Q: The target is an ester cyclase from Archangiaceae.

Target sequence: MDTKQAREFYLDYLNTIYVERKVDQLDRFFAREIIAHPIVPGVAPGLQGVQAIVQGWVDAFADLRFTVDGFIYEKDMIAPRITMSGTQIGTFLGIPASGRRFEIVDQPHYQLRDGKVVEIWDNPDMLTMLRQLGALPTPGPSA

Starting minibinder: SDAAFAAYFFQVVKNVLAEVNAAEAASSSSSSELLEELLKELREILATLIRRTKNNEPISDEEKKELMERVRRIFEEFLNQ

Here is the predicted structure of the unmutated complex.
Amino acid sequence: MDTKQAREFYLDYLNTIYVERKVDQLDRFFAREIIAHPIVPGVAPGLQGVQAIVQGWVDAFADLRFTVDGFIYEKDMIAPRITMSGTQIGTFLGIPASGRRFEIVDQPHYQLRDGKVVEIWDNPDMLTMLRQLGALPTPGPSA
Amino acid sequence: SDAAFAAYFFQVVKNVLAEVNAAEAASSSSSSELLEELLKELREILATLIRRTKNNEPISDEEKKELMERVRRIFEEFLNQ
């Protein structure tokens, strides 16, 4: 897969799964035995665990949108810089629907093998997101 | 969902803990006492999460809300110190 093909694959994944909300098609992009980092207790291994996480996002947010602000591809590793946004219409992390919009930057890494993602590293900016949703306080003038 | 909570709430608590811990290390002795109390509470939250997961004990939607509110309160106290 060359860089242009890798970018098309990544955009197709984002659009299909998050924008069109077709979470049941995740196996078109991710291998069944995918390893997702960080590895945390309480998330099933493999595709099942990743699909449950993705479903949580899709259920909680309307109008999920992505801008690819930078794109590095080398040795079958996709490493974009993206801006992700959405409107909270459902419960997320125990936080009731706020109706508020979030917009955060993320820099995930995806290892490809045989045309599918076999390993992912992702650590979205959760504190910024939660502040924007009103779930965590923002620093005030006196802080 | 339970999976999204497991994936991200732990990260949220760790990130708040890291900010409080950094402030405690740089602080005066009176600020240090408050910050130590906040660190203790954050560590208790993490221990609860680890224990529930180890024992395959699901966290109810009401418990998730309560845990998030505890983190919110801790962070508010931290920012106002």

All structures and effects on binding here are computed predictions, not measurements.

What happens when the binder's Thr53 changes to Arg and Phe75 to Tyr?

A: The modelled interaction gets much stronger, and this mutant becomes the running best. In helix 3, Tyr75 keeps the ring's contact with target Pro137, reaches Leu136 and adds a hydrogen bond to Arg131, plausibly through its new hydroxyl. Arg53, in helix 2, rests against target Pro41 as Thr did. The hydrogen bond is an appealing explanation, but either change could contribute.

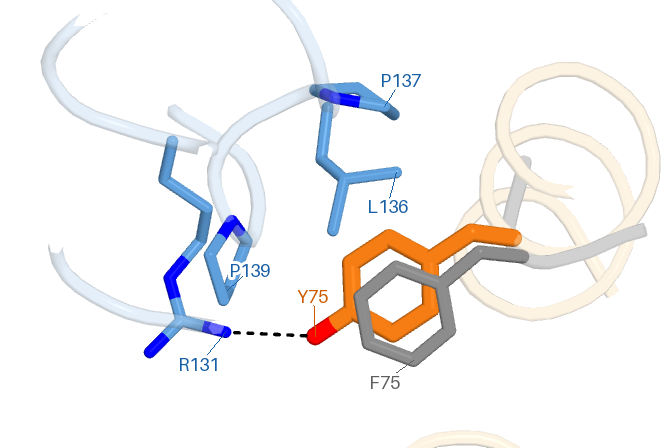
Phe75 to Tyr, with the old side chain gray, the new one orange, and target Arg131, Leu136, Pro137 and Pro139 blue. Each close-up shows one of several predicted models, with close polar atoms joined by dashes; the description keeps to bonds found in a majority of the models.

Q: What about Gln11 to Lys, Glu19 to Asp and Arg53 to His?

A: Predicted binding diminishes. Helix 1 positions 11 and 19 only graze the target before and after, though the shorter Asp19 no longer reaches target Arg131. His53 still meets target Pro41, while binder Val12 loses target Met126. These small shifts single out no cause.

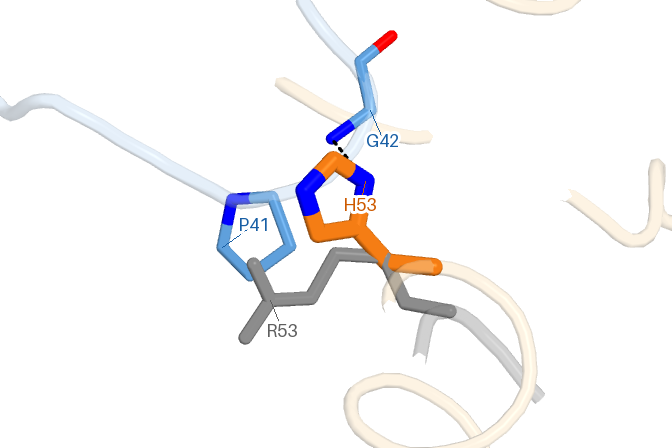
Arg53 to His, beside target Pro41 and Gly42.

Q: And Glu19 to Arg with Met68 to Pro?

A: This mutant is far less likely to bind, by the model, which finds no reliable placement for it. Met68 lay against the target's hydrophobic Leu93, Ile95 and Leu130. Proline, lacking a backbone NH, may disrupt helix 3, and Arg19 could also repel target Arg131.

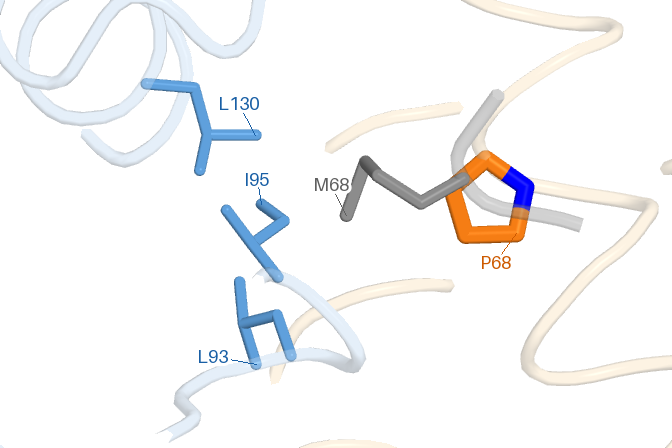
Met68 to Pro, with target Leu93, Ile95 and Leu130.

Q: How do Val12 to Thr and Glu76 to Asp fare?

A: The mutant is expected to be a weaker binder. Thr12 keeps target Leu130 but loses Met126, and its hydroxyl may suit this oily patch less than valine's methyl. Position 76, in helix 3, skims target Pro137 either way. Binder Arg72 gains backbone hydrogen bonds to target Gly134 and Ala135, but binder Ala4, Ala6 and Lys65 lose contacts.

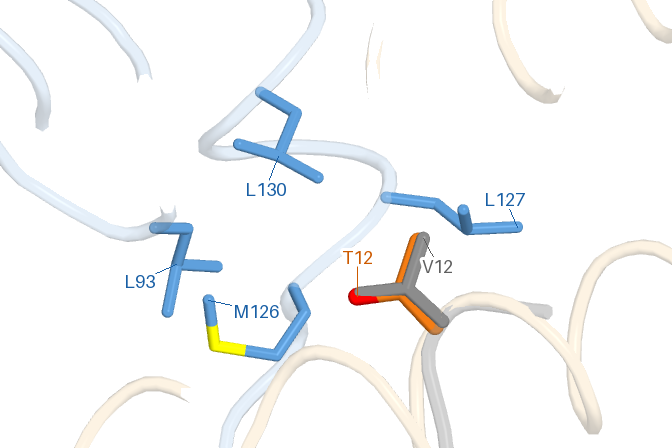
Val12 to Thr, near target Met126, Leu127 and Leu130.

Q: Suppose Ala3 changes to Leu, Ala4 to Ile and Lys64 to Met?

A: The modelled interaction weakens. Early in helix 1, Ile4 spreads from target Phe92 onto Gly56, Trp57 and Leu93, but Leu3 only brushes Ala52 and Ile53, where alanine sat snugly. Met64 loses a faint helix 3 contact, and binder Ala6, Tyr8 and Lys65 lose contacts too. The extra bulk may unsettle the fit.

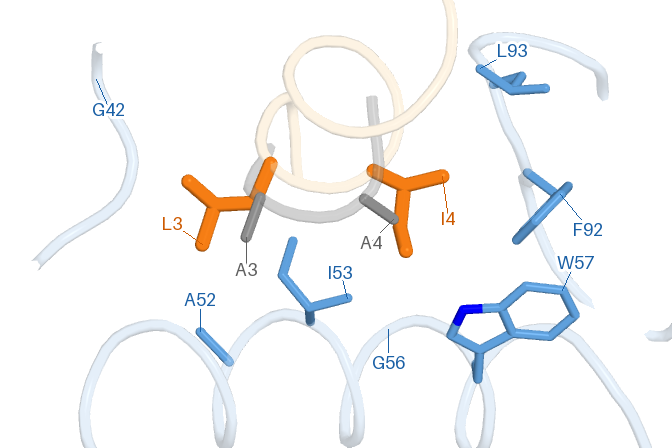
Ala4 to Ile and Ala3 to Leu, with target Ala52, Ile53, Trp57 and Phe92.

Q: What comes of Ala3 to Asp, Tyr8 to Pro and Asn56 to Lys?

A: They are predicted to boost binding, and all three carry forward in the new running best. Asp3 leaves target Ala52 and Ile53 for Val43 and a hydrogen bond to the Ala44 backbone. Pro8 keeps only target Phe92 and Leu93 from tyrosine's broad footprint, giving up a hydrogen bond to Trp57. Loop position 56 stays clear of the target.

Helix 1 seems to resettle: its Phe10 gains target Val40, Gln11 bonds to the backbone of target Asp122, and Glu19 settles against target Leu127. No change can be credited alone.

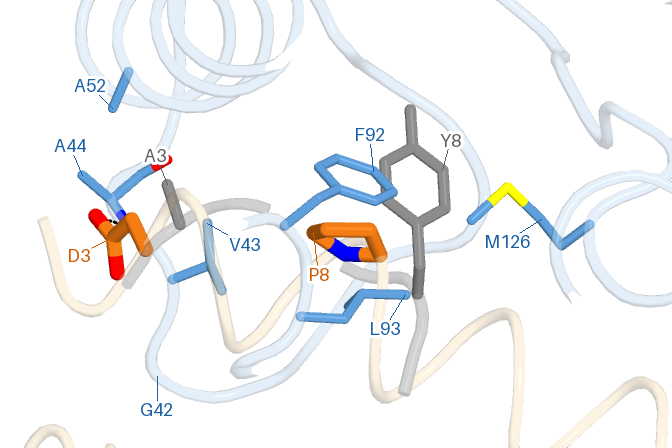
Tyr8 to Pro and Ala3 to Asp, with target Val43, Ala44, Phe92 and Leu93.

Q: From there, what do Ala7 to Val and Met68 to Phe do?

A: Predicted binding is about the same, so the running best stands. Val7, in helix 1, adds target Val40 and Val43 to Ile53. Met68 now touches only target Ile95, whereas Phe also reaches Leu93, Leu130, Ala135 and Leu136. Binder Glu19 gains a salt bridge with target Arg131. The contacts don't explain why all this brings no gain.

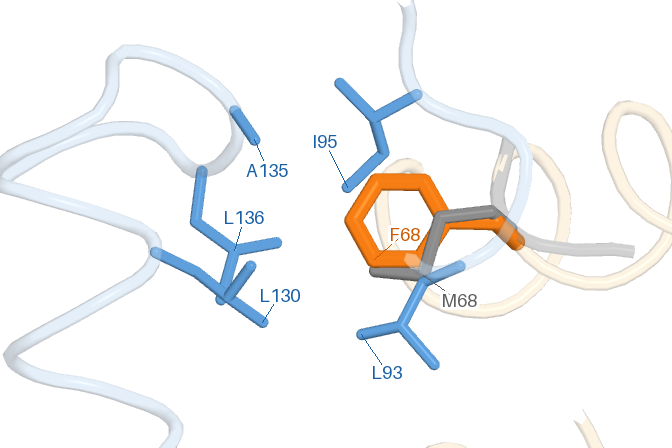
Met68 to Phe, among target Leu93, Ile95, Leu130, Ala135 and Leu136.

Q: And Lys54 to Gln, Leu67 to Phe and Met68 to Phe?

A: The modelled interaction holds steady. Gln54 keeps helix 2's contact with target Pro41, suggesting that the charge is dispensable. Helix 3 position 67 stays off the interface, and Phe68 again covers more hydrophobic surface than Met.

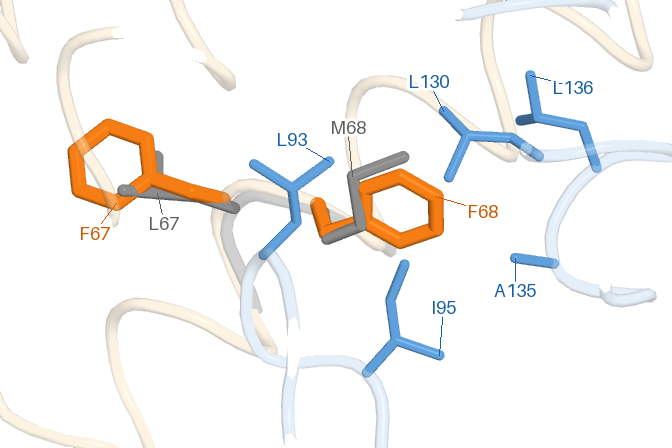
Met68 to Phe and Leu67 to Phe, with target Ile95, Leu130, Ala135 and Leu136.

Q: What if Ile50 to Val accompanies Met68 to Phe?

A: The mutant is about as likely to bind, by the model. In helix 2, the smaller Val50 still reaches target Pro41, and Phe68 makes its wider contacts around target Ile95.

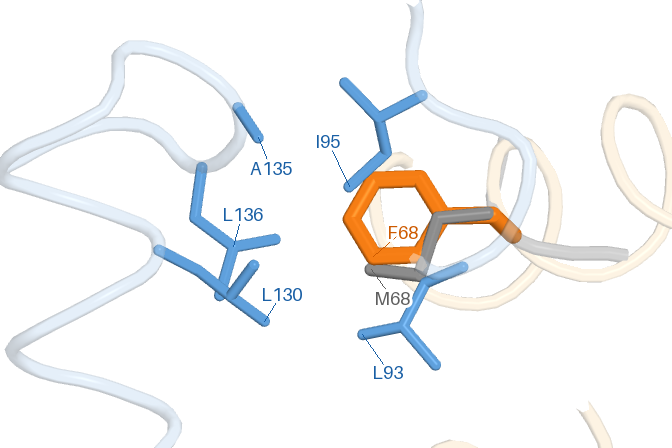
Met68 to Phe, facing target Leu93, Ile95, Leu130 and Leu136.

Q: And Met68 to Phe with Arg70 to Gln?

A: Expected binding hardly moves. Helix 3 position 70 has no lasting target contact with either residue. Phe68 covers the same patch, and binder Glu19 again pairs with target Arg131, to no evident benefit.

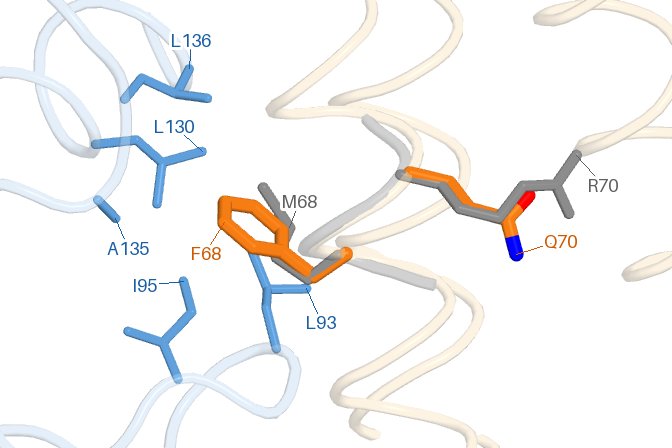
Met68 to Phe and Arg70 to Gln, with target Leu93, Ile95, Leu130 and Leu136.

Q: How about Ala7 to Val, Phe10 to Val and Thr48 to Glu?

A: The modelled interaction is essentially unchanged. Val7 extends from target Ile53 to Pro38, Val40 and Val43. Val10 retains target Val40, so a ring seems unnecessary there. Position 48, in helix 2, remains away from the target.

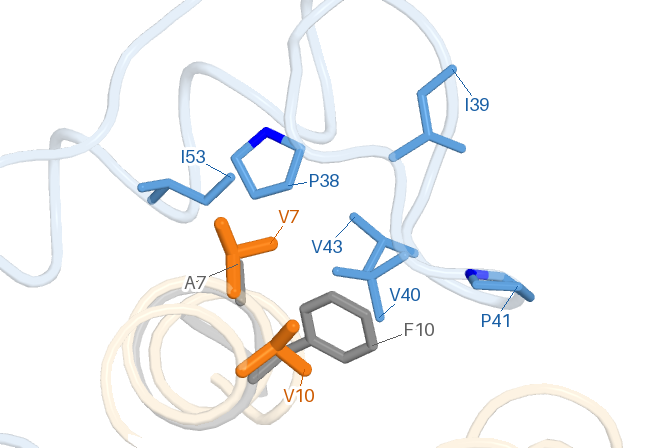
Ala7 to Val and Phe10 to Val, by target Pro38, Val40, Val43 and Ile53.

Q: What follows from Asp3 to Asn and Lys54 to Arg?

A: A weaker binder is expected. Asn3 stays against target Val43 but loses the bond to the Ala44 backbone, perhaps because a neutral amide accepts hydrogen bonds less strongly than a carboxylate. Arg54 also sits more loosely on target Pro41 than Lys did.

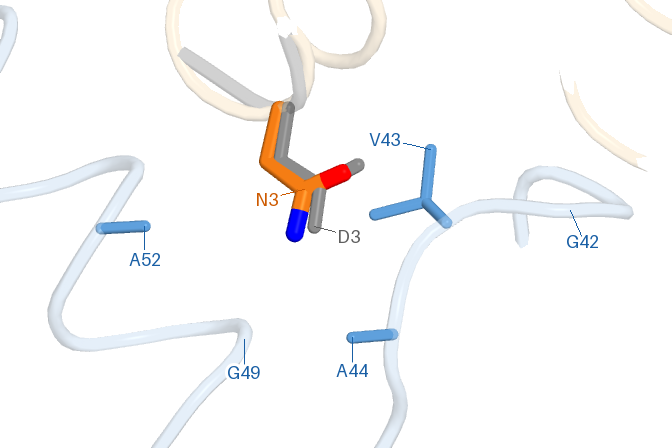
Asp3 to Asn, near target Gly42, Val43 and Ala44.

Q: And Gln11 to Asp with Val12 to Lys?

A: The modelled interaction gets much weaker, and the binder sits differently. Gln11 touched target Pro38 and hydrogen-bonded to Asp122's backbone and Asn123, while Val12 lay against Met126 and Leu130. Neither replacement keeps a stable contact. Asp may be too short, or repelled by target Asp122, and lysine's charge probably suits the hydrophobic patch poorly.

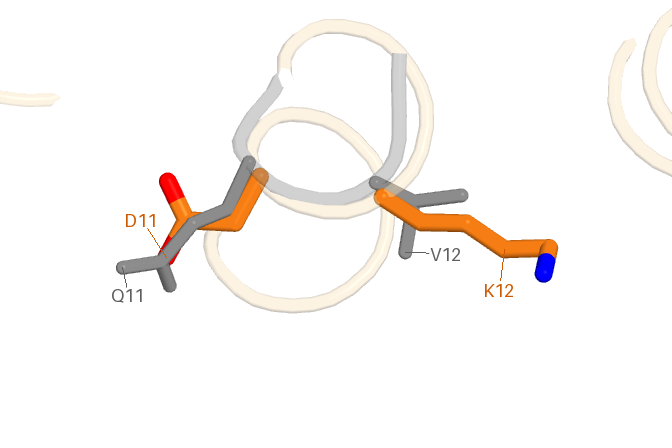
Gln11 to Asp and Val12 to Lys, with the old binder laid onto the new pose and no target residue close enough to draw.

Q: What about Ala7 to Ser, Lys65 to Tyr and Tyr75 to Leu?

A: Together they are predicted to diminish binding sharply. Leu75 still meets target Leu136 and Pro137 but cannot hydrogen-bond to Arg131. Ser7 brings a hydroxyl to the nonpolar target Ile53, and position 65, in helix 3, trades target Gly94 for Pro96. Binder Glu19 also loses target Leu127. The missing hydrogen bond is one plausible cause among these.

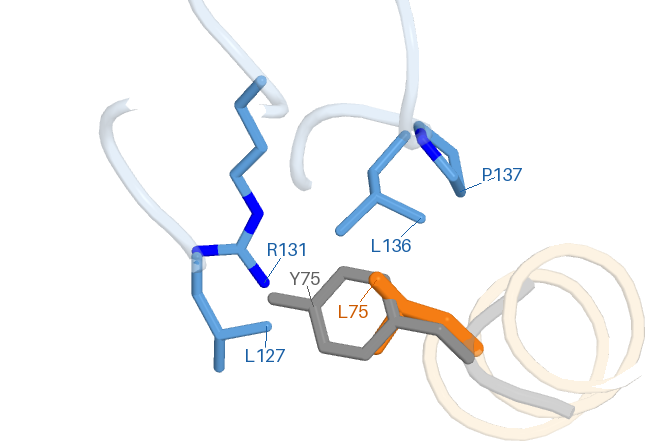
Tyr75 to Leu, with target Arg131, Leu136 and Pro137.

Q: And Ile50 to Leu with Lys65 to Met?

A: Predicted binding stays level. Leu50 keeps target Pro41 and Met65 keeps target Gly94, so similarly sized side chains seem to serve equally well.

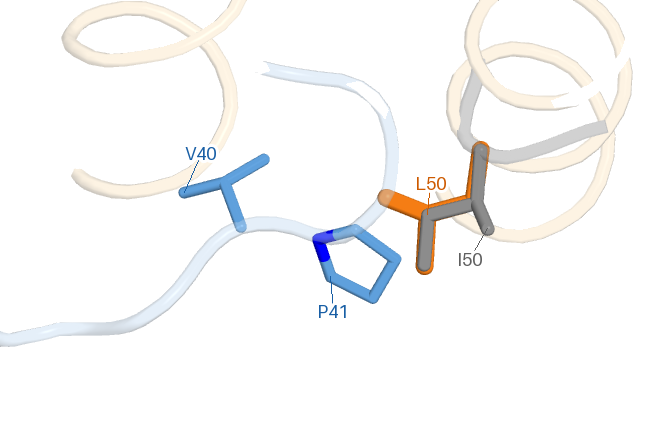
Ile50 to Leu, beside target Val40 and Pro41.

Q: What do Met68 to Ala and Glu76 to Pro do?

A: They make the mutant far less likely to bind, by the model, and no dependable complex emerges. Met68 touched target Ile95, and Glu76 touched target Pro137. Alanine removes most of a hydrophobic side chain and proline may distort helix 3; either could be responsible.

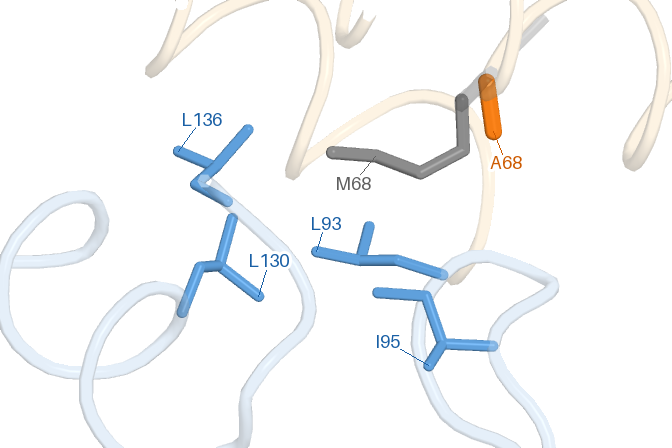
Met68 to Ala, laid onto the earlier design's pose, with target Leu93, Ile95, Leu130 and Leu136.

Q: How do Ala26 to Lys, Ser29 to Gly and Met68 to Phe compare?

A: The mutant is expected to bind about as well as the running best. Positions 26 and 29, in helices 1 and 2, lie outside the interface, and Phe68's broader hydrophobic contact again yields no apparent advantage.

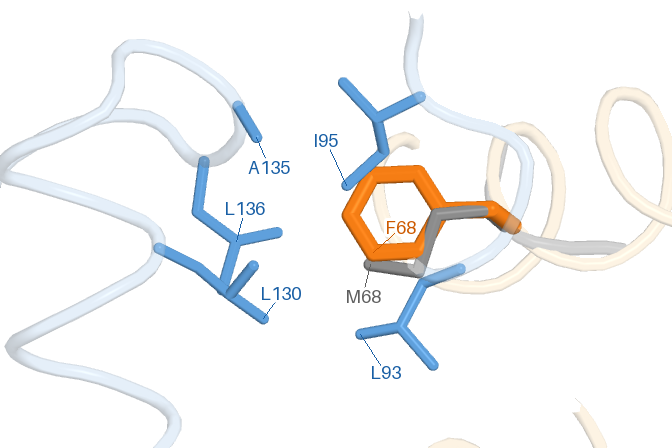
Met68 to Phe, against target Leu93, Ile95, Leu130 and Leu136.

Q: What about Gln11 to Glu and Tyr75 to Trp?

A: The modelled interaction gets weaker. Glu11 keeps target Pro38 but loses the bonds to Asp122 and Asn123, probably because it lacks glutamine's amide donor. Trp75 gains target Leu127 and a bond to Pro137's backbone, but gives up the one to Arg131. Binder Val16 and Glu19 lose target Leu127, possibly crowded out by the larger ring.

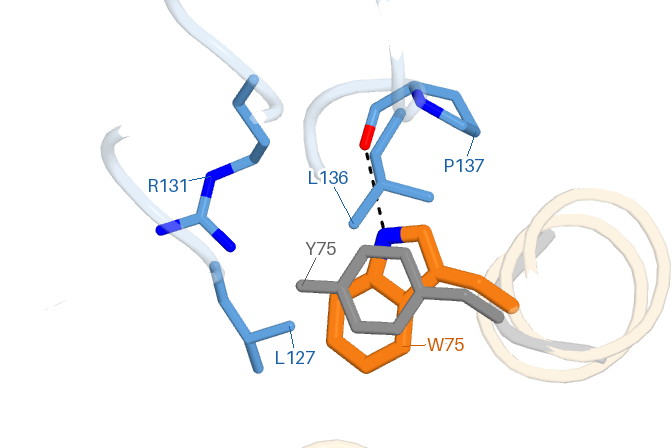
Tyr75 to Trp, with target Leu127, Arg131, Leu136 and Pro137.

Q: And Asp3 to Tyr, Ala7 to Gly and Asn15 to Glu?

A: Binding is predicted to diminish. Tyr3 touches more of the target, including Val40, Pro45 and Ile53, but forfeits the Ala44 hydrogen bond. Gly7 loses target Ile53 and may loosen helix 1. Glu15, in the same helix, keeps target Leu127 and bonds to its backbone and Met126's, yet brings negative charge close to Asp125. Binder Gln11 also loses its bond to target Asp122.

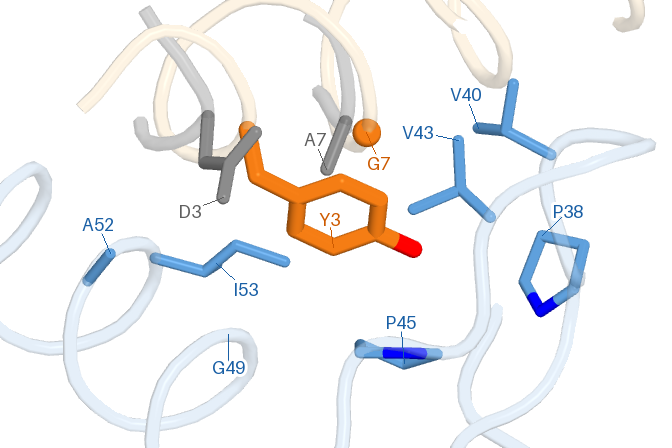
Asp3 to Tyr and Ala7 to Gly, with target Val40, Val43, Pro45 and Ile53.

Q: Which design is best overall, and what does this target want?

A: The best carries Ala3 to Asp, Tyr8 to Pro, Thr53 to Arg, Asn56 to Lys and Phe75 to Tyr. It is expected to be a much stronger binder than the start, with a confidently predicted interface.

Final sequence: SDDAFAAPFFQVVKNVLAEVNAAEAASSSSSSELLEELLKELREILATLIRRRKNKEPISDEEKKELMERVRRIYEEFLNQ

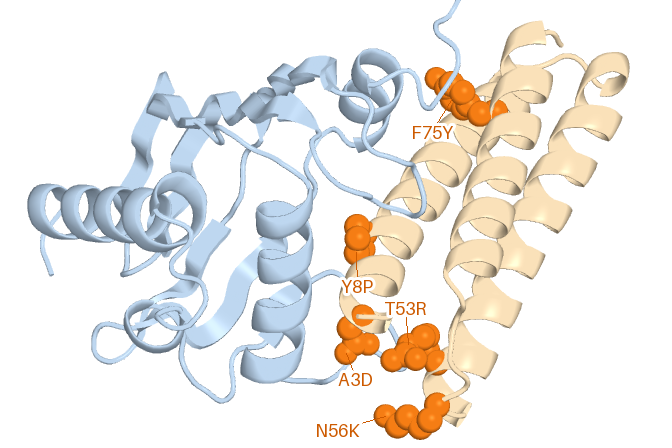
The whole final complex, with the target pale blue, the binder pale orange and side chains that differ from the start as orange spheres.

The predictions favor hydrophobic contact with well-placed hydrogen bonds, mainly from helices 1 and 3, though no change is tested alone. In helix 1, they favor Asp3 for the target's Ala44 backbone, Gln11 for its Asp122 and Asn123, Ala or Val at 7 against its Ile53, Pro8 by its Phe92 and Leu93, and nonpolar Val12 against its Met126 and Leu130. In helix 3, they favor Met or Phe at 68 by target Ile95, and Tyr75 to touch target Leu136 and Pro137 while bonding to Arg131. Binder position 50 accepts Ile, Val or Leu against target Pro41.

They disfavor mutants with proline in helix 3, charge at 11, a polar residue at 12, or lost hydrogen bonds at 3, 11 and 75. Extra hydrophobic contact is no guarantee of stronger predicted binding.